# Editing a minibinder against a Dysgonomonas NrtR protein

The target was the NrtR DNA-binding winged helix domain-containing protein from Dysgonomonas.

Target sequence: MKNLTFSTDKNILSVDVDCYQKGLSVTCVIAGFHERSPRVLLTKFSDSAKWMLPTSLVMKTESPEDAAYRVLKVHNGLQGVNLQQFRLFGDSGRLTSCEINTILNLHGVETIESAKRLVTLGYYALADMSKVVLNADPNMETRWFSLKELPTLFGDDRHIAKAAFTEIRKYGYNRPIERDILPDYFTIDELKNLYEMVFQKDLDARNFERKVLSKGYILKSKGNSDIGKARLFYFNQKNFERRADVIFWY

Starting binder sequence: GLSEAEVERRVEEILDAMEGELMKAKAPFMEKMHPLLEQLTEVEFEGDDEALLKRLRKEITKLDNEFDKEADAIVERAKAKMEEVRARA

Backbone model:
């Protein structure tokens, strides 16, 4: 099986260039939370490359969603996030011919002089940065960047990231986002940080913990020692508490 | 008293009504909130206007607090109705 992990030596690898859907890629905006300042996951494929969002061409044998999960796993070592497709980016001129060929060459596809358009399906997910261990290929680097200190990004990736963060925040006000994002067991700080990022509020830790516990949305995990260990919680799964999730978002 | 089945049915009706009220109250709040969230995200990506960022966060917080008060009132009325129904079990 050919490995689609990209390195400086990928031109040596035997790659079937007919295995990709023509003109289609996926792009992932992984929003990191751990502090109030939002961050985004970026990849750099070589010392000379611009930082870019995780991206891949789509193989003929996989769905775009499969490609999105694959690129995160293969390039960034990231698993266990819930990807949401949010927008198709297909404007004429979004990428130059040179930029399109950069993406093609990363996949072992030879330069196409007539390359005019590469459409990308945007996906987003939220991840707890404190629980993500990123693996880096020697020929690429993966890093979290604060939105305030973003480097120059490849192509229109800045536009795509901006659209994704807008969508995440709108989605958070429409649905109980925490159940889609947090692990089964979490700390109050993790929940608070997620809410602060999504709802753009400065939340007092004591008041937040009191409010969340008094509403019965979460339960303390049994058997956990308070001495030198984090207190863990999980979501209450009772039927009438399902409706409480809707109430809590207010 | 009411049977367990009748209590459950009435509680479900109260929860359905509450959900409807919350969704109806939420729509105009979201219409005001969406442009603010778009502006906030734009300012964050442009990077340099801390004063505008502070104003947007304050405005978002104010709007969110106004909605919280309305939502809390809806929830409290529903809770009172459910307590009355359960007291007749």
């Amino acid at each position: 099986m050919k490995n689609l992990t990209f390195s400086t030596d990928k031109n040596i690898l035997s790659v079937d260039v007919d295995c990709y859907q023509k003109g289609l890629s996926v792009t992932c905006v992984i929003a990191g939370f751990h502090e109030r300042s939002p961050r985004v996951l970026l990849t750099k494929f070589s010392d000379s490359a611009k930082w870019m969002l995780p991206t891949s061409l789509v193989m003929k044998t996989e769905s775009p969603e499969d490609a999105a999960y694959r690129v995160l796993k293969v390039h960034n070592g990231l698993q266990g996030v819930n990807l949401q497709q949010f927008r198709l980016f297909g404007d004429s001129g979004r990428l130059t011919s040179c930029e399109i060929n950069t993406i093609l060459n990363l996949h072992g596809v030879e330069t196409i002089e007539s390359a005019k358009r590469l459409v990308t399906l945007g996906y987003y997910a939220l991840a707890d940065m404190s629980k993500v261990v990123l693996n880096a290929d020697p020929n690429m680097e993966t890093r979290w960047f604060s939105l305030k200190e973003l480097p120059t990004l490849f192509g229109d990736d800045r536009h795509i990231a901006k659209a994704a963060f807008t969508e995440i925040r709108k989605y958070g006000y429409n649905r109980p986002i925490e159940r889609d994002i947090l692990p089964d067991y979490f700390t109050i700080d993790e929940l608070k940080n997620l809410y602060e990022m999504v709802f753009q509020k400065d939340l007092d830790a004591r008041n937040f913990e009191r409010k969340v516990l008094s509403k019965g949305y979460i339960l303390k995990s049994k058997g956990n020692s308070d001495i030198g260990k984090a207190r863990l919680f999980y979501f209450n799964q009772k039927n009438f508490e399902r409706r409480a999730d809707v109430i809590f978002w207010y | 008293g009411l049977s367990e089945a009748e209590v459950e049915r009435r509680v479900e009706e109260i929860l359905d009504a509450m959900e409807g009220e919350l969704m109806k109250a939420k729509a105009p709040f979201m219409e005001k909130m969406h442009p603010l969230l778009e502006q906030l995200t734009e300012v964050e990506f442009e990077g340099d206007d801390e004063a505008l960022l502070k104003r947007l966060r304050k405005e978002i917080t104010k709007l969110d607090n106004e909605f919280d008060k309305e939502a809390d009132a809806i929830v409290e009325r529903a809770k009172a109705k459910m307590e009355e129904v359960r007291a007749r079990a």

Every structure and binding outcome described here was predicted by computation, and none was measured in an experiment.

1. The first candidate carried K79E, a charge reversal in the binder's second helix, where Lys79 had no steady contact with the target. The edit proved neutral for predicted binding, and the starting sequence remained the working design. Glu79 only grazed the target's Ser214, which suggests that the position lay too far toward the rim of the interface for its charge to matter.

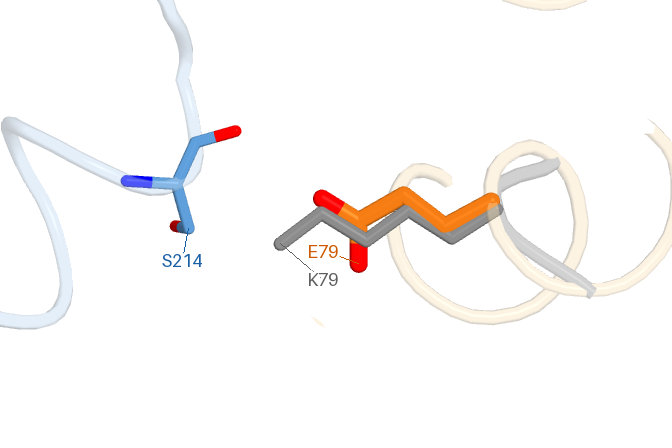
K79E near target Ser214, with the old binder laid onto the new pose, the old side chain in gray, the new one in orange and the target residue in blue. Each close-up shows one of several predicted models, with close polar atoms joined by dashes; some don't hold up in repeat predictions, and the text doesn't count them.

2. The edit L15I moved the side-chain branch closer to the backbone at a first-helix position where Leu15 rested against the target's Arg243. With isoleucine swapped in, the binder was predicted to bind much like the working design, and leucine stayed. Ile15 made no steady target contact, and the salt bridges from binder Glu12 and Asp16 to Arg243 disappeared. Those contacts apparently contributed little.

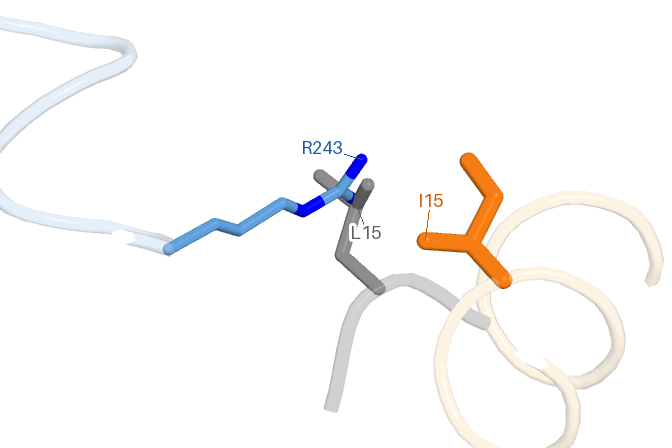
L15I beside target Arg243.

3. In the second helix, E50D shortened a glutamate that formed a salt bridge with the target's Lys148. Where this edit was made, computed affinity was preserved, and the working design did not change. Asp50 made the same salt bridge, probably because a flexible lysine can reach an acid of either length.

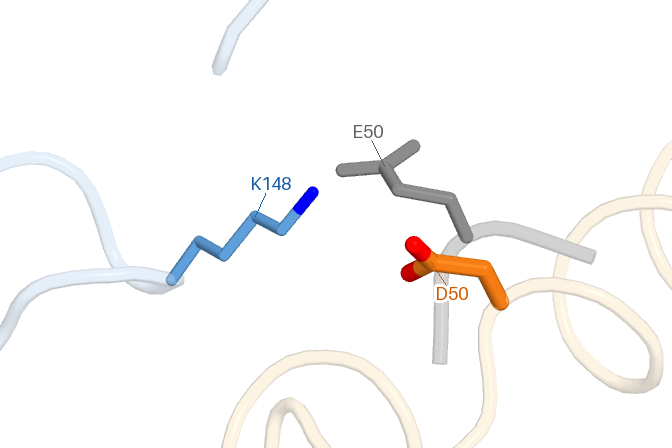
E50D beside target Lys148.

4. The edit I60R put a long, positively charged side chain in the second helix, where Ile60 only brushed the target's Tyr173 and Phe199. The predicted outcome, set against the working design, was a gain, and I60R was carried forward. Arg60 hydrogen-bonded to the backbone of target Phe199 and Gln200 and lay against target Lys201, despite their like charges. Farther along the helix, binder Asp68 gained a hydrogen bond to target Trp249, and binder Ala71 settled against the same residue. These Trp249 contacts had also appeared with the neutral K79E, so the arginine's own bonds were the likelier cause. Arginine can donate hydrogen bonds to backbone carbonyls, which an isoleucine side chain cannot do.

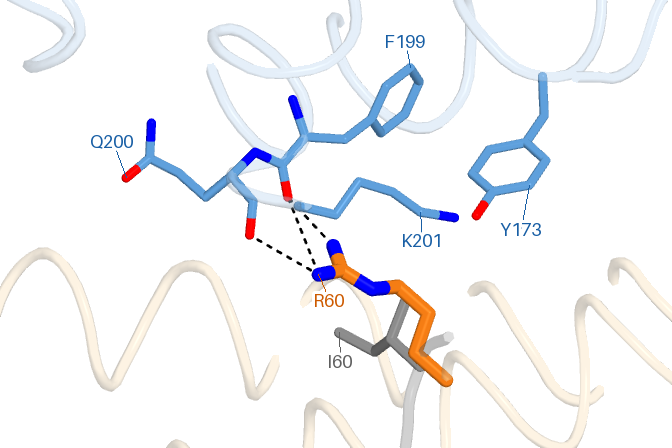
I60R among target Tyr173, Phe199, Gln200 and Lys201.

5. The edit G20A added a methyl group in the first helix, where Gly20 had no lasting contact with the target. Under this edit, modelled affinity hardly moved, and glycine was retained. Ala20 found no target partner either. Alanine generally suits a helix better than glycine does, but any such benefit did not show in predicted binding.

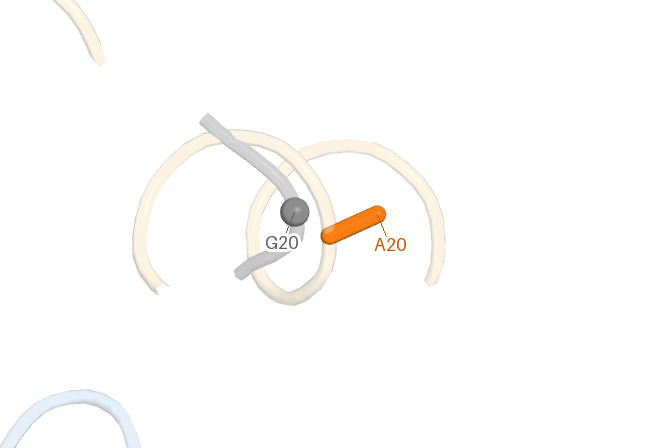
G20A, with no target residue close enough to be drawn.

6. The edit K26L replaced a first-helix lysine that hydrogen-bonded to target Asn174 and to the backbone of target Tyr173 and Phe248. It amounted to a downgrade in predicted binding and was dropped. Leu26 made only glancing contact with target Asn174, Ile247 and Phe248, and several binder contacts with target Arg243 were lost, although others formed farther along the helix. The site seemed to need a side chain that could donate a hydrogen bond, and leucine had no such group.

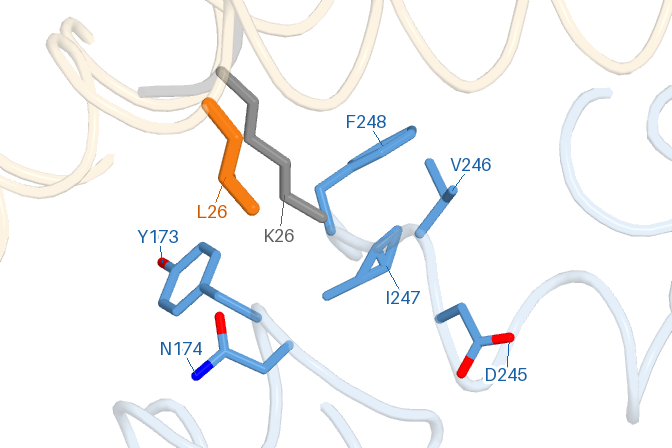
K26L with target Tyr173, Asn174 and the stretch from Asp245 to Phe248.

7. The edit L37K introduced a charge in the first helix, where Leu37 nestled against the target's Arg169, Lys170 and Tyr173. With lysine swapped in, the candidate ended up a weaker binder in the prediction, so leucine was kept. Lys37 still lay against Arg169 and Tyr173 and added a hydrogen bond to the backbone of target Phe199, but it lost the contact with Lys170. Leucine probably matched the aromatic ring and the hydrocarbon stems of these basic residues, whereas lysine brought positive charge into an already positive patch.

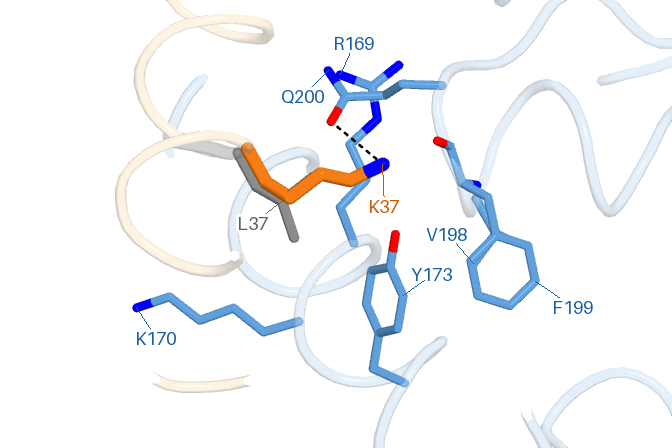
L37K with target Arg169, Lys170, Tyr173 and the stretch from Val198 to Gln200.

8. The edit E42D shortened a first-helix glutamate that both leaned on the target's Lys162 and formed a salt bridge with it. Compared with the working design, the computed binding outcome was a wash, and the edit was not adopted. Asp42 scarcely reached Lys162. The lost salt bridge was evidently dispensable, as is often true of charge pairs that compete with water.

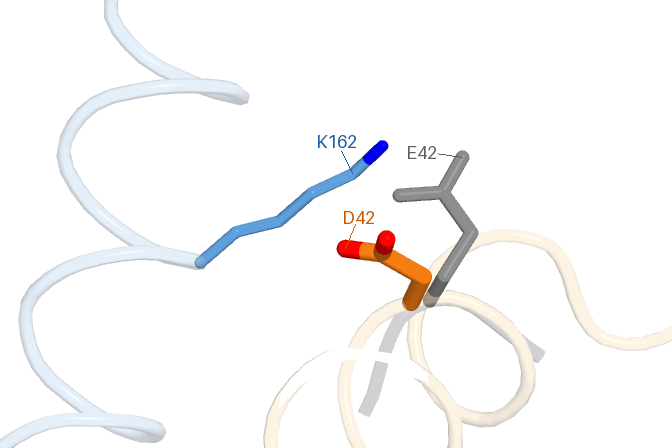
E42D beside target Lys162.

9. The edit D68N removed the charge from a second-helix aspartate that formed a salt bridge with target Lys211 and a hydrogen bond with target Trp249. Predicted affinity held steady where this edit was made, and Asp68 remained. Asn68 only skimmed target Lys211, Phe248, Trp249 and Tyr250, while binder Glu44 and Arg60 gained contacts with target Gln200. Either the aspartate's bonds were worth little, or shifts elsewhere offset their loss.

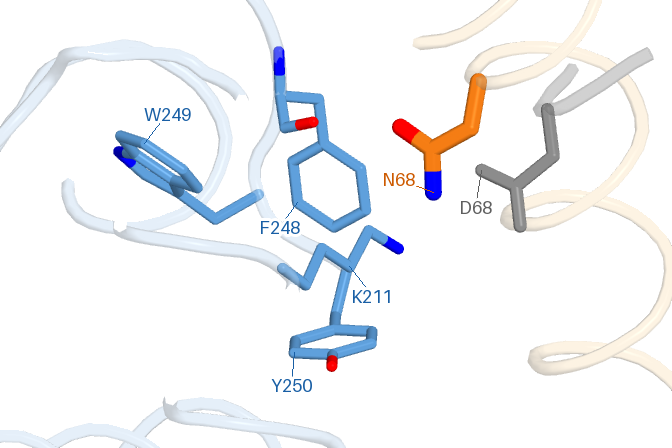
D68N with target Lys211, Phe248, Trp249 and Tyr250.

10. The edit K26Q placed a neutral amide where Lys26 hydrogen-bonded to target Asn174 and the backbone of target Tyr173 and Phe248. The modelled binding outcome was about even with the working design, which kept its lysine. Gln26 rested against target Ile247 and hydrogen-bonded to its backbone, while binder Phe67, Asp68 and Ala71 lost contacts with target Trp249. Taken with K26L, this suggested that position 26 depended more on hydrogen bonding to the target backbone than on positive charge.

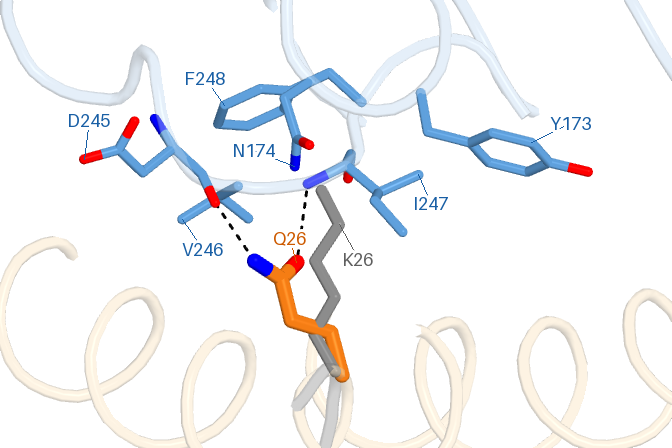
K26Q with target Tyr173, Asn174 and the stretch from Asp245 to Phe248.

11. Early in the first helix, E12D shortened a glutamate that formed salt bridges with the target's Arg242 and Arg243. This was a neutral edit for predicted binding and was not carried forward. Asp12 paired with Arg242 alone. As with L15I, the link from binder position 12 to target Arg243 appeared to be expendable.

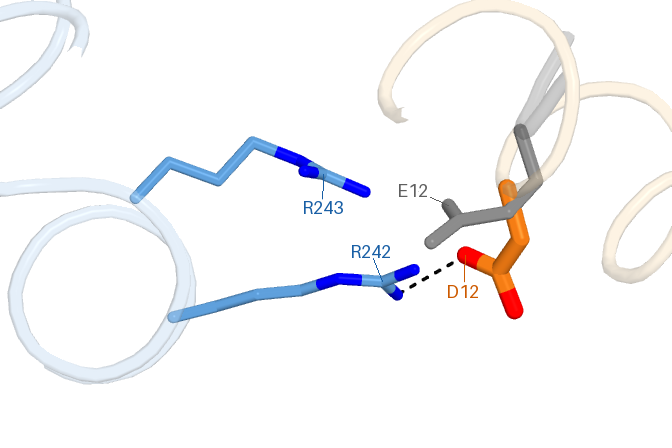
E12D beside target Arg242 and Arg243.

12. The edit T41G removed the side chain of a first-helix threonine that fitted against target Lys162 and Phe165 and hydrogen-bonded to target Arg169. Swapping in glycine gave a weaker predicted binder, and threonine stayed. Gly41 had only faint contact with target Lys162, Thr166 and Arg169, and binder Glu44 no longer rested on target Leu147. The loss probably reflected the missing packing and hydrogen bond, and glycine may also have loosened the helix.

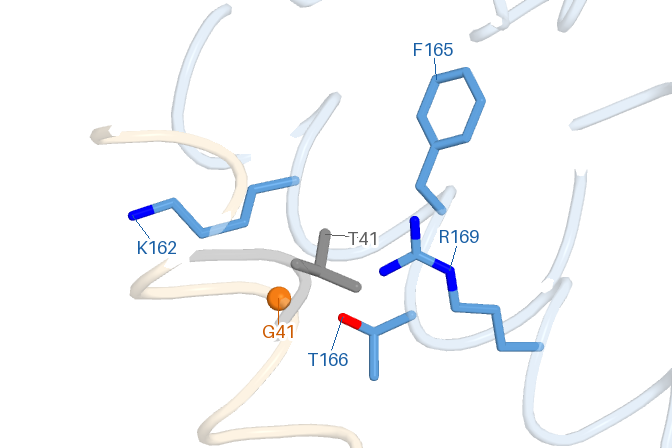
T41G among target Lys162, Phe165, Thr166 and Arg169.

13. The edit M23K put a charged residue in the first helix, where Met23 lay against the target's Val246. Where it was made, expected affinity stayed about level, and the working design kept methionine. Lys23 lay against Val246 too, so its hydrocarbon stem presumably stood in for the methionine side chain.

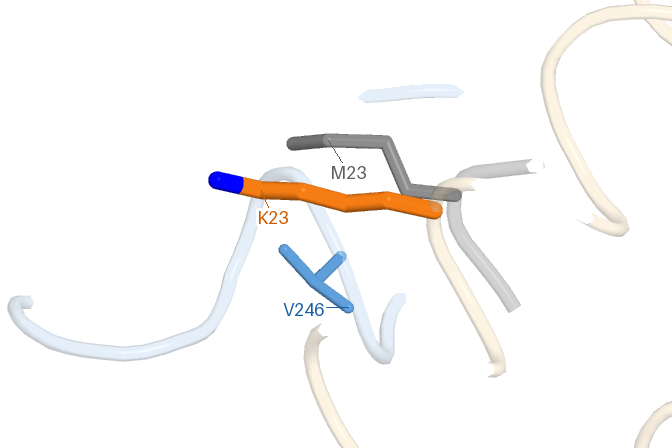
M23K beside target Val246.

14. The edit L22F enlarged a first-helix leucine that touched Val246, Ile247 and Trp249 in the loop at the target's C-terminal end. Relative to the working design, the predicted binding outcome was a gain, and L22F joined I60R. Phe22 pressed against target Ile247, Phe248 and Trp249, trading the valine for an aromatic neighbor. Nearby, binder Leu15 gained contact with target Glu241, and binder Met18 with Ile247. The broad ring probably fitted this hydrophobic, aromatic loop more fully than leucine had.

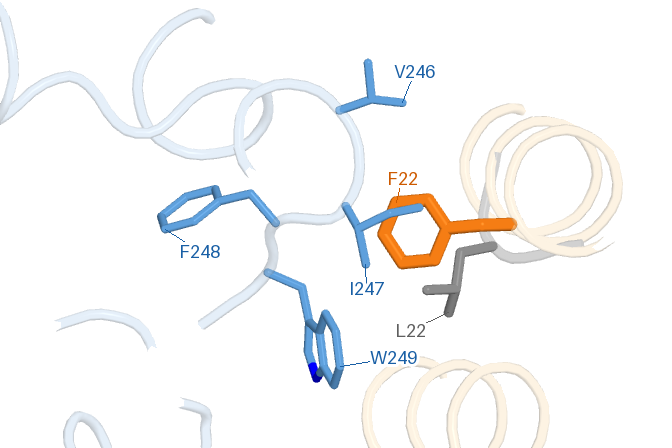
L22F with target Val246, Ile247, Phe248 and Trp249.

15. The edit E19F placed an aromatic ring one helical turn from binder Phe22, where Glu19 formed a salt bridge with target Arg243 and touched target Val246. Under this edit, predicted affinity moved sharply downward, and glutamate was retained. Phe19 lay against Arg243 but could not pair with its charge. Binder Leu15, Met18 and Phe22 also lost their respective contacts with target Glu241, Ile247 and Phe248, and new polar contacts elsewhere did not compensate. Glu19 may have held the target loop in position for its neighbors on the helix.

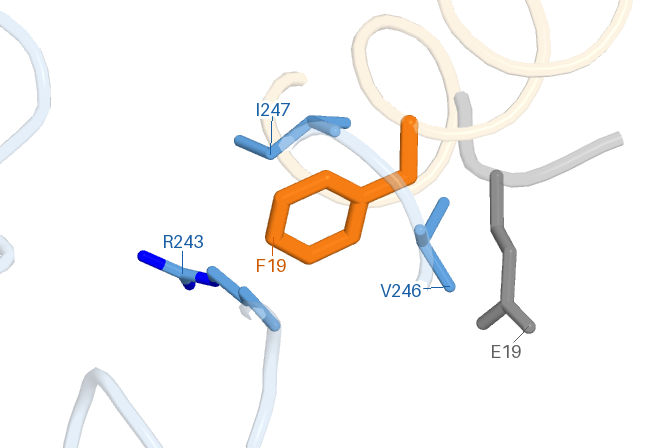
E19F with target Arg243, Val246 and Ile247.

The best design overall was candidate 14, which combined I60R and L22F and was predicted to bind far better than the starting binder, with a confidently modelled interface.

Final binder sequence: GLSEAEVERRVEEILDAMEGEFMKAKAPFMEKMHPLLEQLTEVEFEGDDEALLKRLRKERTKLDNEFDKEADAIVERAKAKMEEVRARA

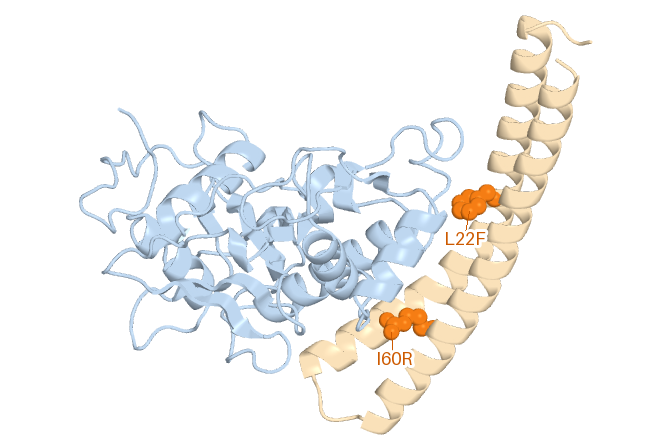
The whole final complex, with the target in pale blue, the binder in pale orange and the side chains changed by L22F and I60R as orange spheres.

The predictions favored a binder that engaged both the target's helical face, from Arg158 to Asn174, and its C-terminal loop. On the helical face, they favored a hydrophobic leucine at binder position 37 and a threonine at 41 that could both pack and hydrogen-bond. Binder Phe29, Met30 and Met33 also gathered around target Tyr173, and binder Phe45 sat against a patch that included target Leu147, Leu150 and Phe165, although no edit tested these positions. At the loop, the preferred binder residues were an aromatic Phe22 and an acidic Glu19 facing target Arg243. Side chains able to hydrogen-bond to the target backbone were also favored: lysine or glutamine at binder position 26, and arginine at 60, reaching target Phe199 and Gln200.

The changes to avoid, by the same predictions, were a nonpolar residue in place of the polar anchor at binder position 19 or 26, a positive charge at 37, and glycine at 41. Conservative edits to the binder's acids at 12, 42, 50 and 68 made little difference, so a salt bridge in the model did not by itself mark a position as important.